# Side-chain substitutions in an antibody against a DUF3906 protein

A phenylalanine projecting from a helix marked the binding site on the target, a DUF3906 domain-containing protein from Sporolactobacillus. Beside it lay strands in which hydrophobic and acidic side chains were interspersed. Nothing here was measured experimentally: structures and binding effects alike were computed.

Target sequence: MDLYRFIVSTEEEEIPVVAAAESEEAAFRIADREIQHNFLKKPKITDIALIEKKTIRKTGAGYLIQARKSYE

Starting antibody Fv: VH: QVQLVQSGAEVKKPGASVKVSCKASGYKFTSKDANWMRQAPGQGLEWMGWIYATVFDITYADKFQGRVTFTLDTSISTAYMELSRLRSDDTAVYYCARRGFDKEERTRRDIWGQGTLVTVSS VL: DVVMTQSPLSLPVTLGQPASISCRSSQSLVFSEDRSMLHWYLQKPGQSPQLLIYEASKRASGVPDRFSGSGSGTDFTLKISRVEAEDVGVYYCMQTLYQPFTFGQGTKLEIK

Co-folded model of the target and the binder:
């Protein structure tokens, strides 16, 4: 079991996605599903990249996702 | 039309640093991302990393980790790449690029800067 | 790192004839059933790279329909149905599914 971190781009925004999965193929399906199921209208994914992967050990695993800062 | 205009060519000595700017031109810069690539003379393209301010993600390719810094100044629509502890094999043309999406055509559109030659020699 | 391998590295073509460039990745680039994160760029002499094809087969904005892409997974092909003088340059494939993003070595297309 590994923890995967994606950056998913849609027509409107970039969305960080984290998935726990047994394989990369399963992680991709989870990321797609989470994007498609969390919007009233299913967004068009224009890009996706796997940025990080780490093993989920008995002590756990996690990724820090920082809140967006306003630059304007 | 949106264009990315980069700073001019630079000659540096080994051990120095260089800071390349990349400014959006043609309208107000609204994109908050930049990808950085380089191309050594006579060689192929190499991805250095990105900065995506909208999701607060700065990712450096491992090869450059610890030597490169990406920043954005949205008040002047400018992205920066700074590479430190330069070596002769850092001689390359450095490119910034922004990916985009043409909502009318519903197709992807990439915008690349013109490139900045950085020469590292003693 | 995902290794991208292009073939051929040098491609002399007679004006008006078709051209074909192959790209192979060291691992699958499939995000979903019909989507591979493989893109094609052209770098004309003295210019920055420009996007031609994204997601293996989709033409970017403003790209002529004589350019087409095909393939999925690990094996990809860029085709030019009839080569024009303005098509001269170096063609790169690029993957963006796995950090670090990686390019093929390039294919130099020349009119001969």
């Amino acid at each position: 079991m590994d923890l995967y971190r994606f950056i998913v781009s849609t027509e409107e925004e970039e969305i960080p996605v984290v998935a726990a999965a047994e394989s990369e193929e399963a992680a991709f399906r989870i990321a797609d599903r989470e994007i498609q199921h969390n919007f009233l209208k299913k967004p068009k994914i224009t890009d996706i990249a796997l940025i990080e992967k780490k093993t989920i050990r008995k002590t756990g695993a996690g990724y820090l996702i920082q809140a967006r800062k306003s630059y304007e | 039309q949106v264009q990315l205009v980069q700073s001019g060519a630079e000659v540096k000595k080994p051990g120095a640093s260089v800071k390349v700017s990349c400014k959006a031109s043609g309208y107000k810069f609204t994109s908050k991302d930049a990808n950085w690539m380089r191309q050594a003379p006579g060689q192929g393209l190499e991805w250095m990393g990105w900065i995506y301010a909208t999701v607060f993600d700065i990712t450096y390719a491992d090869k450059f980790q610890g030597r490169v810094t990406f920043t954005l100044d949205t008040s002047i629509s400018t992205a920066y790449m700074e590479l430190s502890r330069l070596r002769s094999d850092d001689t390359a043309v450095y490119y910034c690029a922004r990916r985009g999406f043409d909502k009318e055509e519903r197709t992807r559109r990439d915008i690349w800067g013109q490139g900045t030659l950085v020469t590292v020699s003693s | 790192d995902v290794v991208m391998t292009q073939s051929p590295l040098s491609l002399p073509v007679t004006l008006g004839q078709p051209a074909s460039i192959s790209c192979r990745s060291s691992q699958s680039l499939v995000f979903s059933e019909d989507r591979s994160m493989l893109h094609w760029y052209l770098q004309k002499p003295g210019q920055s790279p420009q996007l031609l094809i994204y997601e293996a087969s989709k033409r970017a904005s403003g790209v002529p329909d004589r350019f087409s892409g095909s393939g999925s997974g690990t094996d990809f092909t860029l085709k030019i149905s009839r080569v024009e003088a303005e098509d001269v340059g170096v063609y790169y494939c690029m993957q963006t599914l796995y950090q670090p993003f990686t390019f093929g070595q390039g294919t130099k297309l020349e009119i001969k």

Residues are numbered sequentially along each chain. In the starting model, the light-chain loops covered that phenylalanine, target F28, and the strand around target L50. The heavy-chain loops met target I7 and charged residues including R5, E14 and D47. Each round altered the best design so far, called the incumbent.

## Round 1

With heavy-chain F29Y and R108Y, the modelled complex seemed far more loosely bound than the incumbent. Heavy-chain F29 had made no steady target contact, and R108 had only grazed target D47. The variant could not be placed reliably, and such sparse contacts did not explain so large a loss.

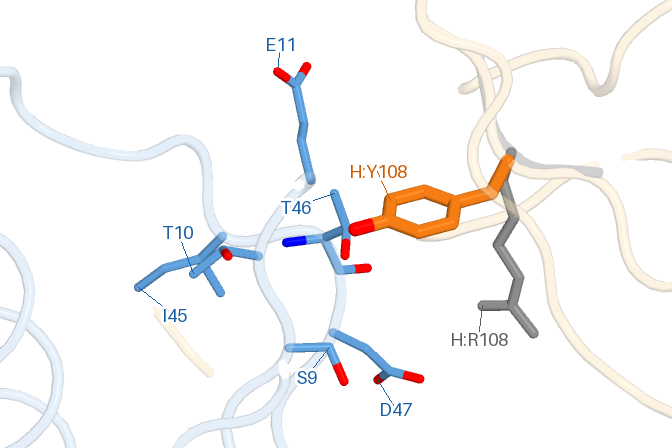
Heavy-chain R108Y is overlaid on the earlier pose near target E11, T46 and D47, with the old side chain gray, the new one orange and target residues blue. Throughout, dashed lines are the polar contacts of just the one model drawn; the text follows the consensus of the predictions, so the two can differ.

## Round 2

Heavy-chain F56D with light-chain Y98F was a predicted regression from the incumbent. Heavy-chain F56, in CDR-H2, had rested against target Q66. Light-chain Y98, in CDR-L3, had contacted target E24, F28 and L50 and hydrogen-bonded to E24. The new arrangement was uncertain, so losing either the heavy-chain ring or the light-chain hydroxyl could have been responsible.

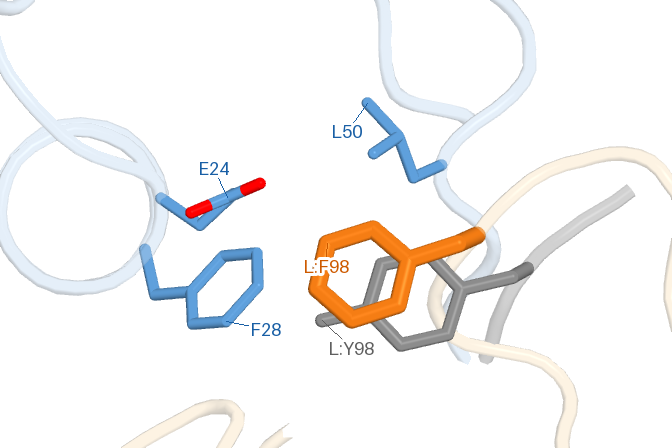
Light-chain Y98F is shown with target E24, F28 and L50.

## Round 3

Light-chain R35W and Y98F together weakened predicted binding. Light-chain R35, in CDR-L1, had hydrogen-bonded to the backbone of target I45. A rigid indole may have been unable to reproduce that bond, although no dependable structure emerged and neither substitution was tested alone.

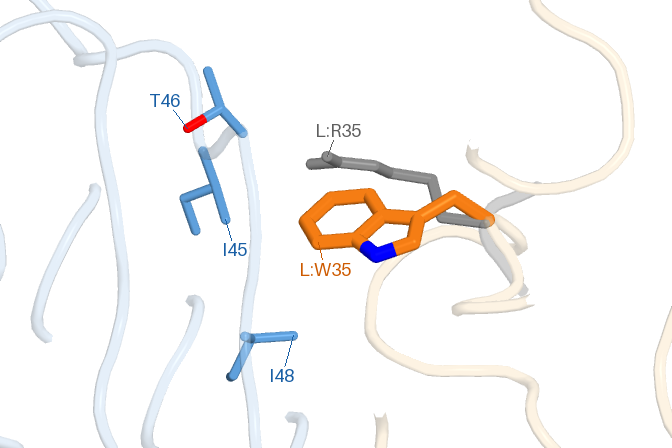
Light-chain R35W is overlaid on the earlier pose beside target I45, T46 and I48.

## Round 4

With heavy-chain R108I and light-chain Q99R, the antibody was predicted to grip the target far worse. Light-chain Q99 had lain against target I51 and shared a backbone hydrogen bond with target L50. The new contacts were unresolved. A long, charged arginine may have disturbed that pairing, while isoleucine removed a positive charge near target D47.

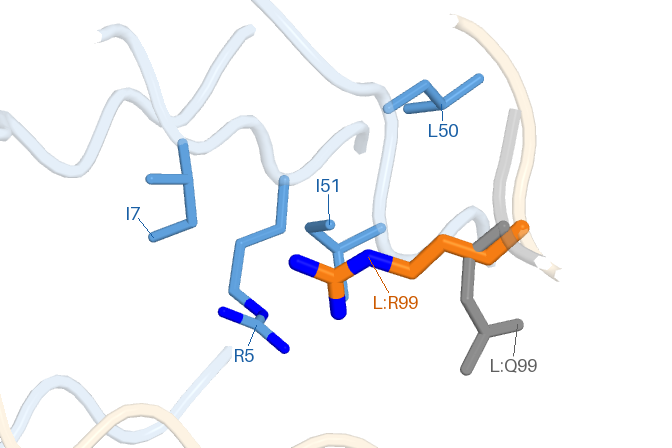
Light-chain Q99R is overlaid on the earlier pose near target R5, I7, L50 and I51.

## Round 5

The heavy-chain K28T variant gained predicted affinity and became the incumbent. This CDR-H1 lysine had only brushed target E72, and threonine made no steady contact. Elsewhere, heavy-chain F56 gained packing against target R68, while heavy-chain T74 lost its packing against target Y71. The benefit was probably indirect, since local contacts did not account for it.

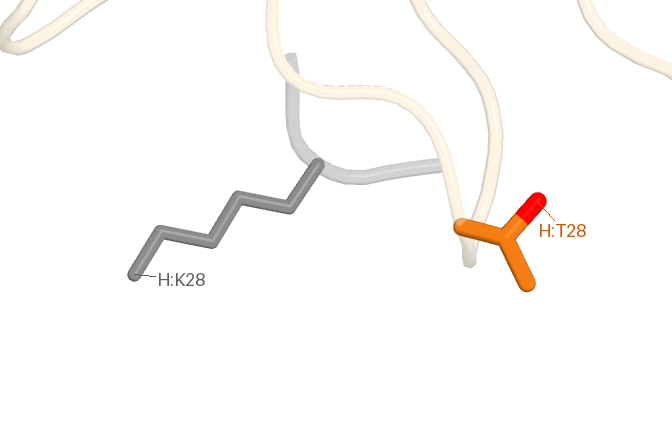
Heavy-chain K28T is shown with the old antibody laid onto the new pose and no target residue close enough to draw.

## Round 6

With heavy-chain T59Y and light-chain M37L, the computed complex appeared much looser. Heavy-chain T59 had made marginal contact with target I51, and light-chain M37 had leaned on target D47. The variant had no trustworthy placement. Tyrosine may have been too bulky, or branched leucine a poor replacement for flexible methionine.

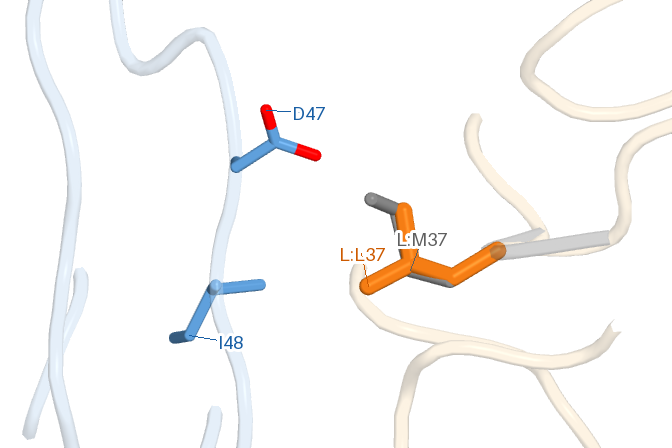
Light-chain M37L is overlaid on the earlier pose beside target D47 and I48.

## Round 7

Light-chain L97W with F101Y was a large predicted step down from the incumbent. In CDR-L3, L97 had touched target F28 and paired its backbone with target L50, while light-chain F101 had covered target A49. Both substitutions added bulk, which suggested crowding against the target strand, but the resulting model was too uncertain to confirm this.

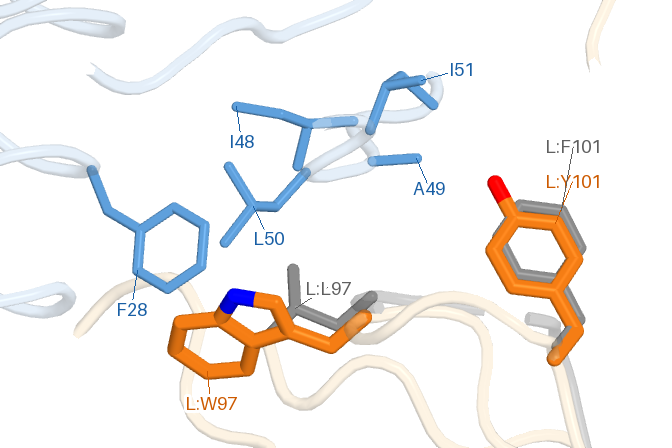
Light-chain L97W and F101Y are overlaid on the earlier pose near target F28, A49 and L50.

## Round 8

Heavy-chain F101L and R108Q, both in CDR-H3, greatly weakened predicted binding. Heavy-chain F101 had lain across target E11, K44 and T46, and in this incumbent heavy-chain R108 formed a salt bridge with target D47. No clear binding mode remained. Leucine lacks the flat ring and glutamine the charge, and either loss could have mattered.

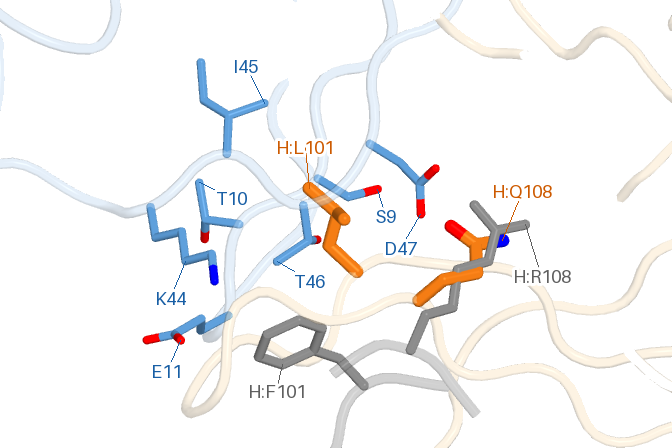
Heavy-chain F101L and R108Q are overlaid on the earlier pose near target E11, K44, T46 and D47.

## Round 9

With heavy-chain F56G and light-chain Y98F, the antibody's expected grip was far poorer. Heavy-chain F56 by then lay along the target loop from Q66 to K69. Glycine would give up that packing and make CDR-H2 more flexible. This was a plausible cause, but the variant's position was unsettled and light-chain Y98 had also lost the hydroxyl that bonded to target E24.

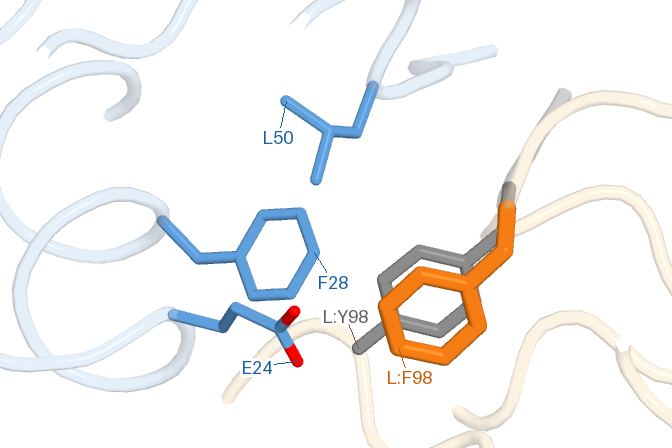
Light-chain Y98F is overlaid on the earlier pose among target E24, F28 and L50.

## Round 10

The variant with heavy-chain Y52V and light-chain Q99V gained predicted affinity, and both substitutions were carried forward. Heavy-chain V52 kept tyrosine's contact with target E14 but not with I7. Light-chain V99 retained the backbone bond to target L50 and the packing against I51.

Valine favors extended backbones and hydrophobic neighbors, which may have suited this strand, although the credit could not be divided. Elsewhere, heavy-chain L72 reached target Y71 and heavy-chain R99 bonded to target S9. Against those gains, heavy-chain W50 left target A49 and heavy-chain D33 approached the like-charged target E14.

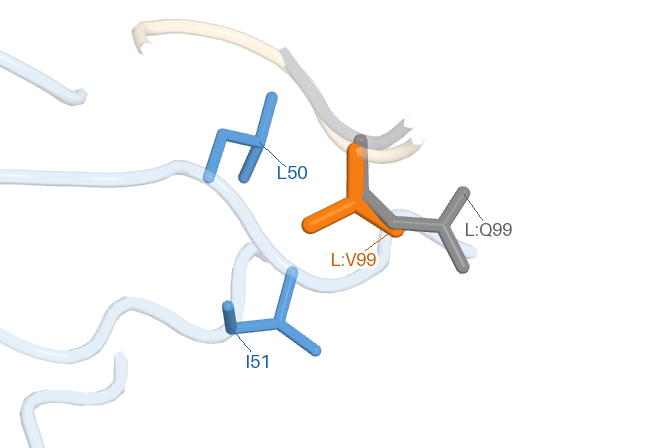
Light-chain Q99V is shown with target L50 and I51.

## Round 11

With light-chain R35G and M37L, the modelled complex seemed far less tightly bound. Light-chain R35 had bonded to the target I45 backbone, and M37 had rested on target D47 and I48. The new geometry was unreliable. Glycine could not supply the side-chain bond, and leucine may also have fitted poorly.

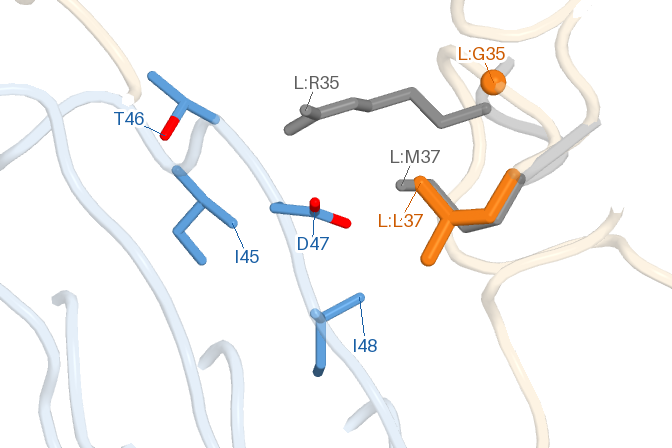
Light-chain R35G and M37L are overlaid on the earlier pose beside target I45 through I48.

## Round 12

Light-chain L97G was a computed regression from the incumbent. Glycine preserved the backbone bond to target L50 but lost the packing against target F28, and light-chain F31 lost contact with target D32. Because the backbone pairing survived, leucine's hydrophobic side chain appeared to make a contribution of its own.

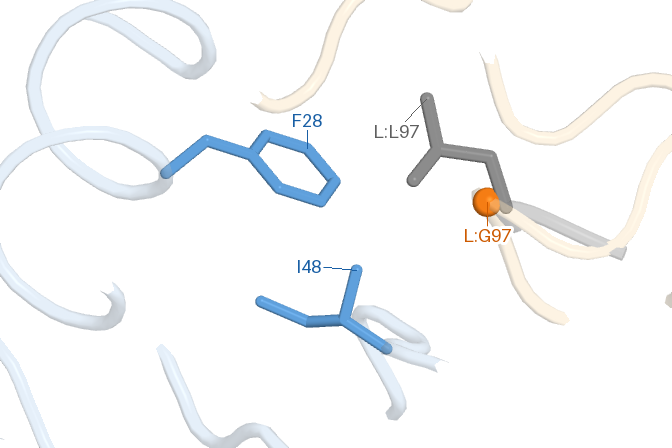
Light-chain L97G is shown with target F28 and I48.

## Round 13

Light-chain R35L sharply weakened predicted binding. Leucine's side chain cannot donate arginine's hydrogen bond to the target I45 backbone, and the variant found no convincing orientation. This single substitution implicated the arginine directly, consistent with the losses in the pairs that had put tryptophan or glycine there.

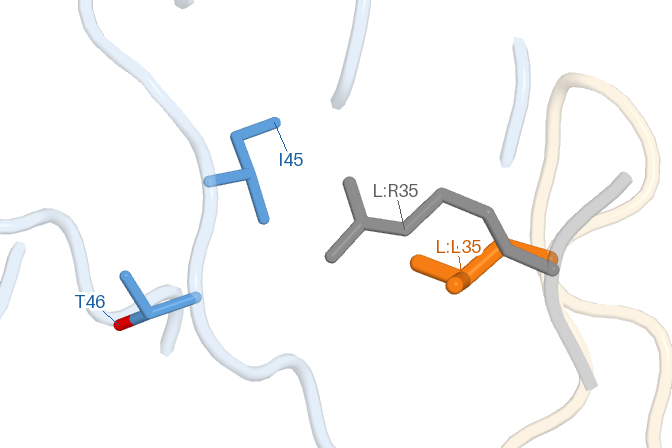
Light-chain R35L is overlaid on the earlier pose near target I45 and T46.

## Round 14

With heavy-chain I51Y and light-chain F31V, the antibody was expected to hold the target far less well. Heavy-chain I51 had touched target Y71. Light-chain F31 had spanned from target F28 and D32 on the helix to I45 and I48. Valine was probably too short to do likewise, but the new contacts were uncertain and the bulkier heavy-chain tyrosine may have contributed.

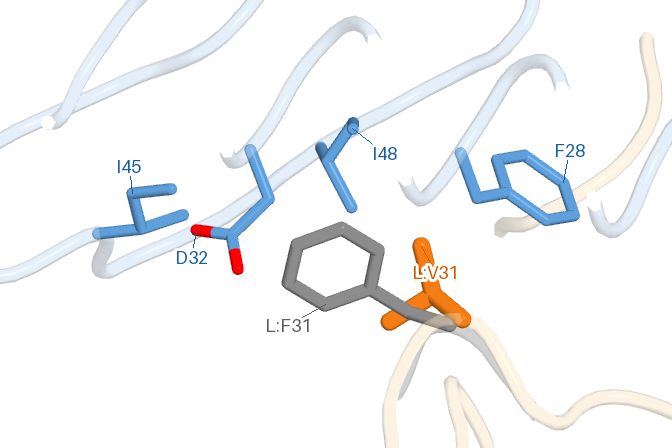
Light-chain F31V is overlaid on the earlier pose among target F28, D32, I45 and I48.

## Round 15

The heavy-chain R99G variant lost much predicted affinity. This CDR-H3 arginine had formed a salt bridge with target D47 and a hydrogen bond with target S9. Without it, no well-defined complex emerged. The loss of both polar contacts was a likely cause, perhaps compounded by a more mobile loop.

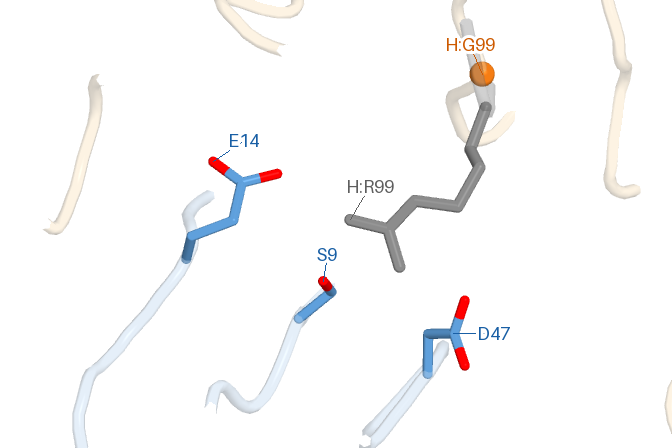
Heavy-chain R99G is overlaid on the earlier pose near target S9, E14 and D47.

## Round 16

With light-chain K58N and Y98F, the modelled complex seemed more tightly bound, and the variant became the incumbent. Light-chain K58, in CDR-L2, had sat near the like-charged target K44, whereas asparagine made no steady contact. Light-chain F98 kept the packing against target E24, F28 and L50. Elsewhere, heavy-chain R106 lost its salt bridge with target E11.

Light-chain Y98 had already ceased bonding to target E24, so its hydroxyl may have been dispensable. Relief of charge repulsion was a reasonable explanation for the gain, though it was not isolated. The earlier losses involving Y98F may have reflected its partner substitutions or the hydrogen bond then present.

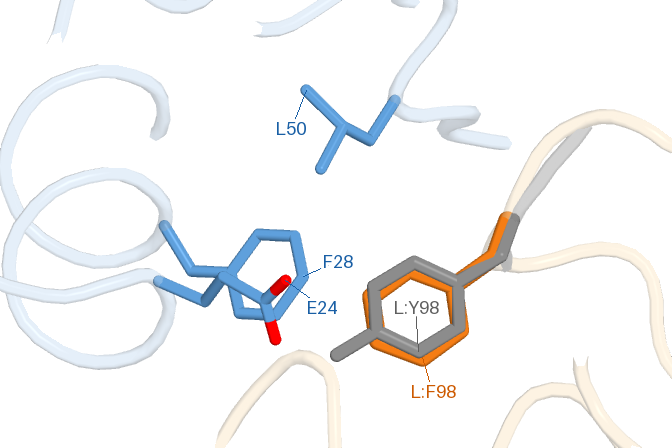
Light-chain Y98F is shown beside target E24, F28 and L50.

## The resulting design

The best design overall carried heavy-chain K28T and Y52V with light-chain K58N, Y98F and Q99V. It was predicted to bind far better than the starting antibody, and its interface was modelled with confidence.

Final sequence: VH: QVQLVQSGAEVKKPGASVKVSCKASGYTFTSKDANWMRQAPGQGLEWMGWIVATVFDITYADKFQGRVTFTLDTSISTAYMELSRLRSDDTAVYYCARRGFDKEERTRRDIWGQGTLVTVSS VL: DVVMTQSPLSLPVTLGQPASISCRSSQSLVFSEDRSMLHWYLQKPGQSPQLLIYEASNRASGVPDRFSGSGSGTDFTLKISRVEAEDVGVYYCMQTLFVPFTFGQGTKLEIK

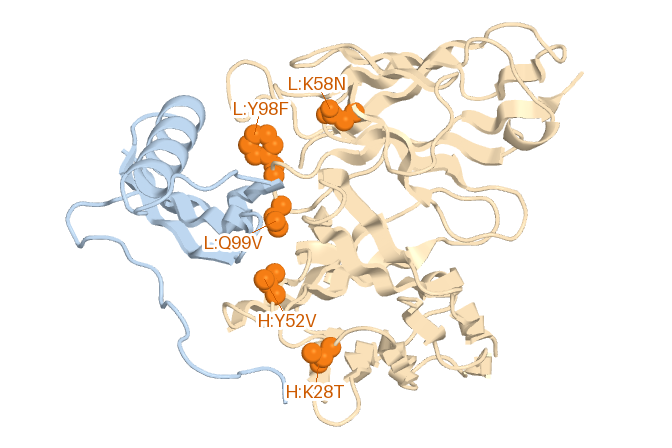
The whole final complex is shown with the target pale blue, the antibody pale orange and side chains that differ from the start as orange spheres.

## What the target favored

The predictions favored a light-chain CDR-L3 paired with the backbone of target L50, with leucine at position 97, an aromatic ring at 98 and compact valine at 99. Single substitutions gave the clearest support to that leucine and to two arginines: light-chain R35, reaching the target I45 backbone, and heavy-chain R99, pairing with target D47.

Paired substitutions less directly supported heavy-chain R108 and light-chain M37 beside target D47. They also pointed to phenylalanine at light-chain 31 against the target's helix and strand, at heavy-chain 56 along the target Q66–K69 loop, and at heavy-chain 101 over target E11 and T46.

The predictions argued against shrinking those rings, removing the arginines or adding bulk to CDR-L3 beside the target strand. More tentatively, they favored keeping positive charge at light-chain 58 away from target K44.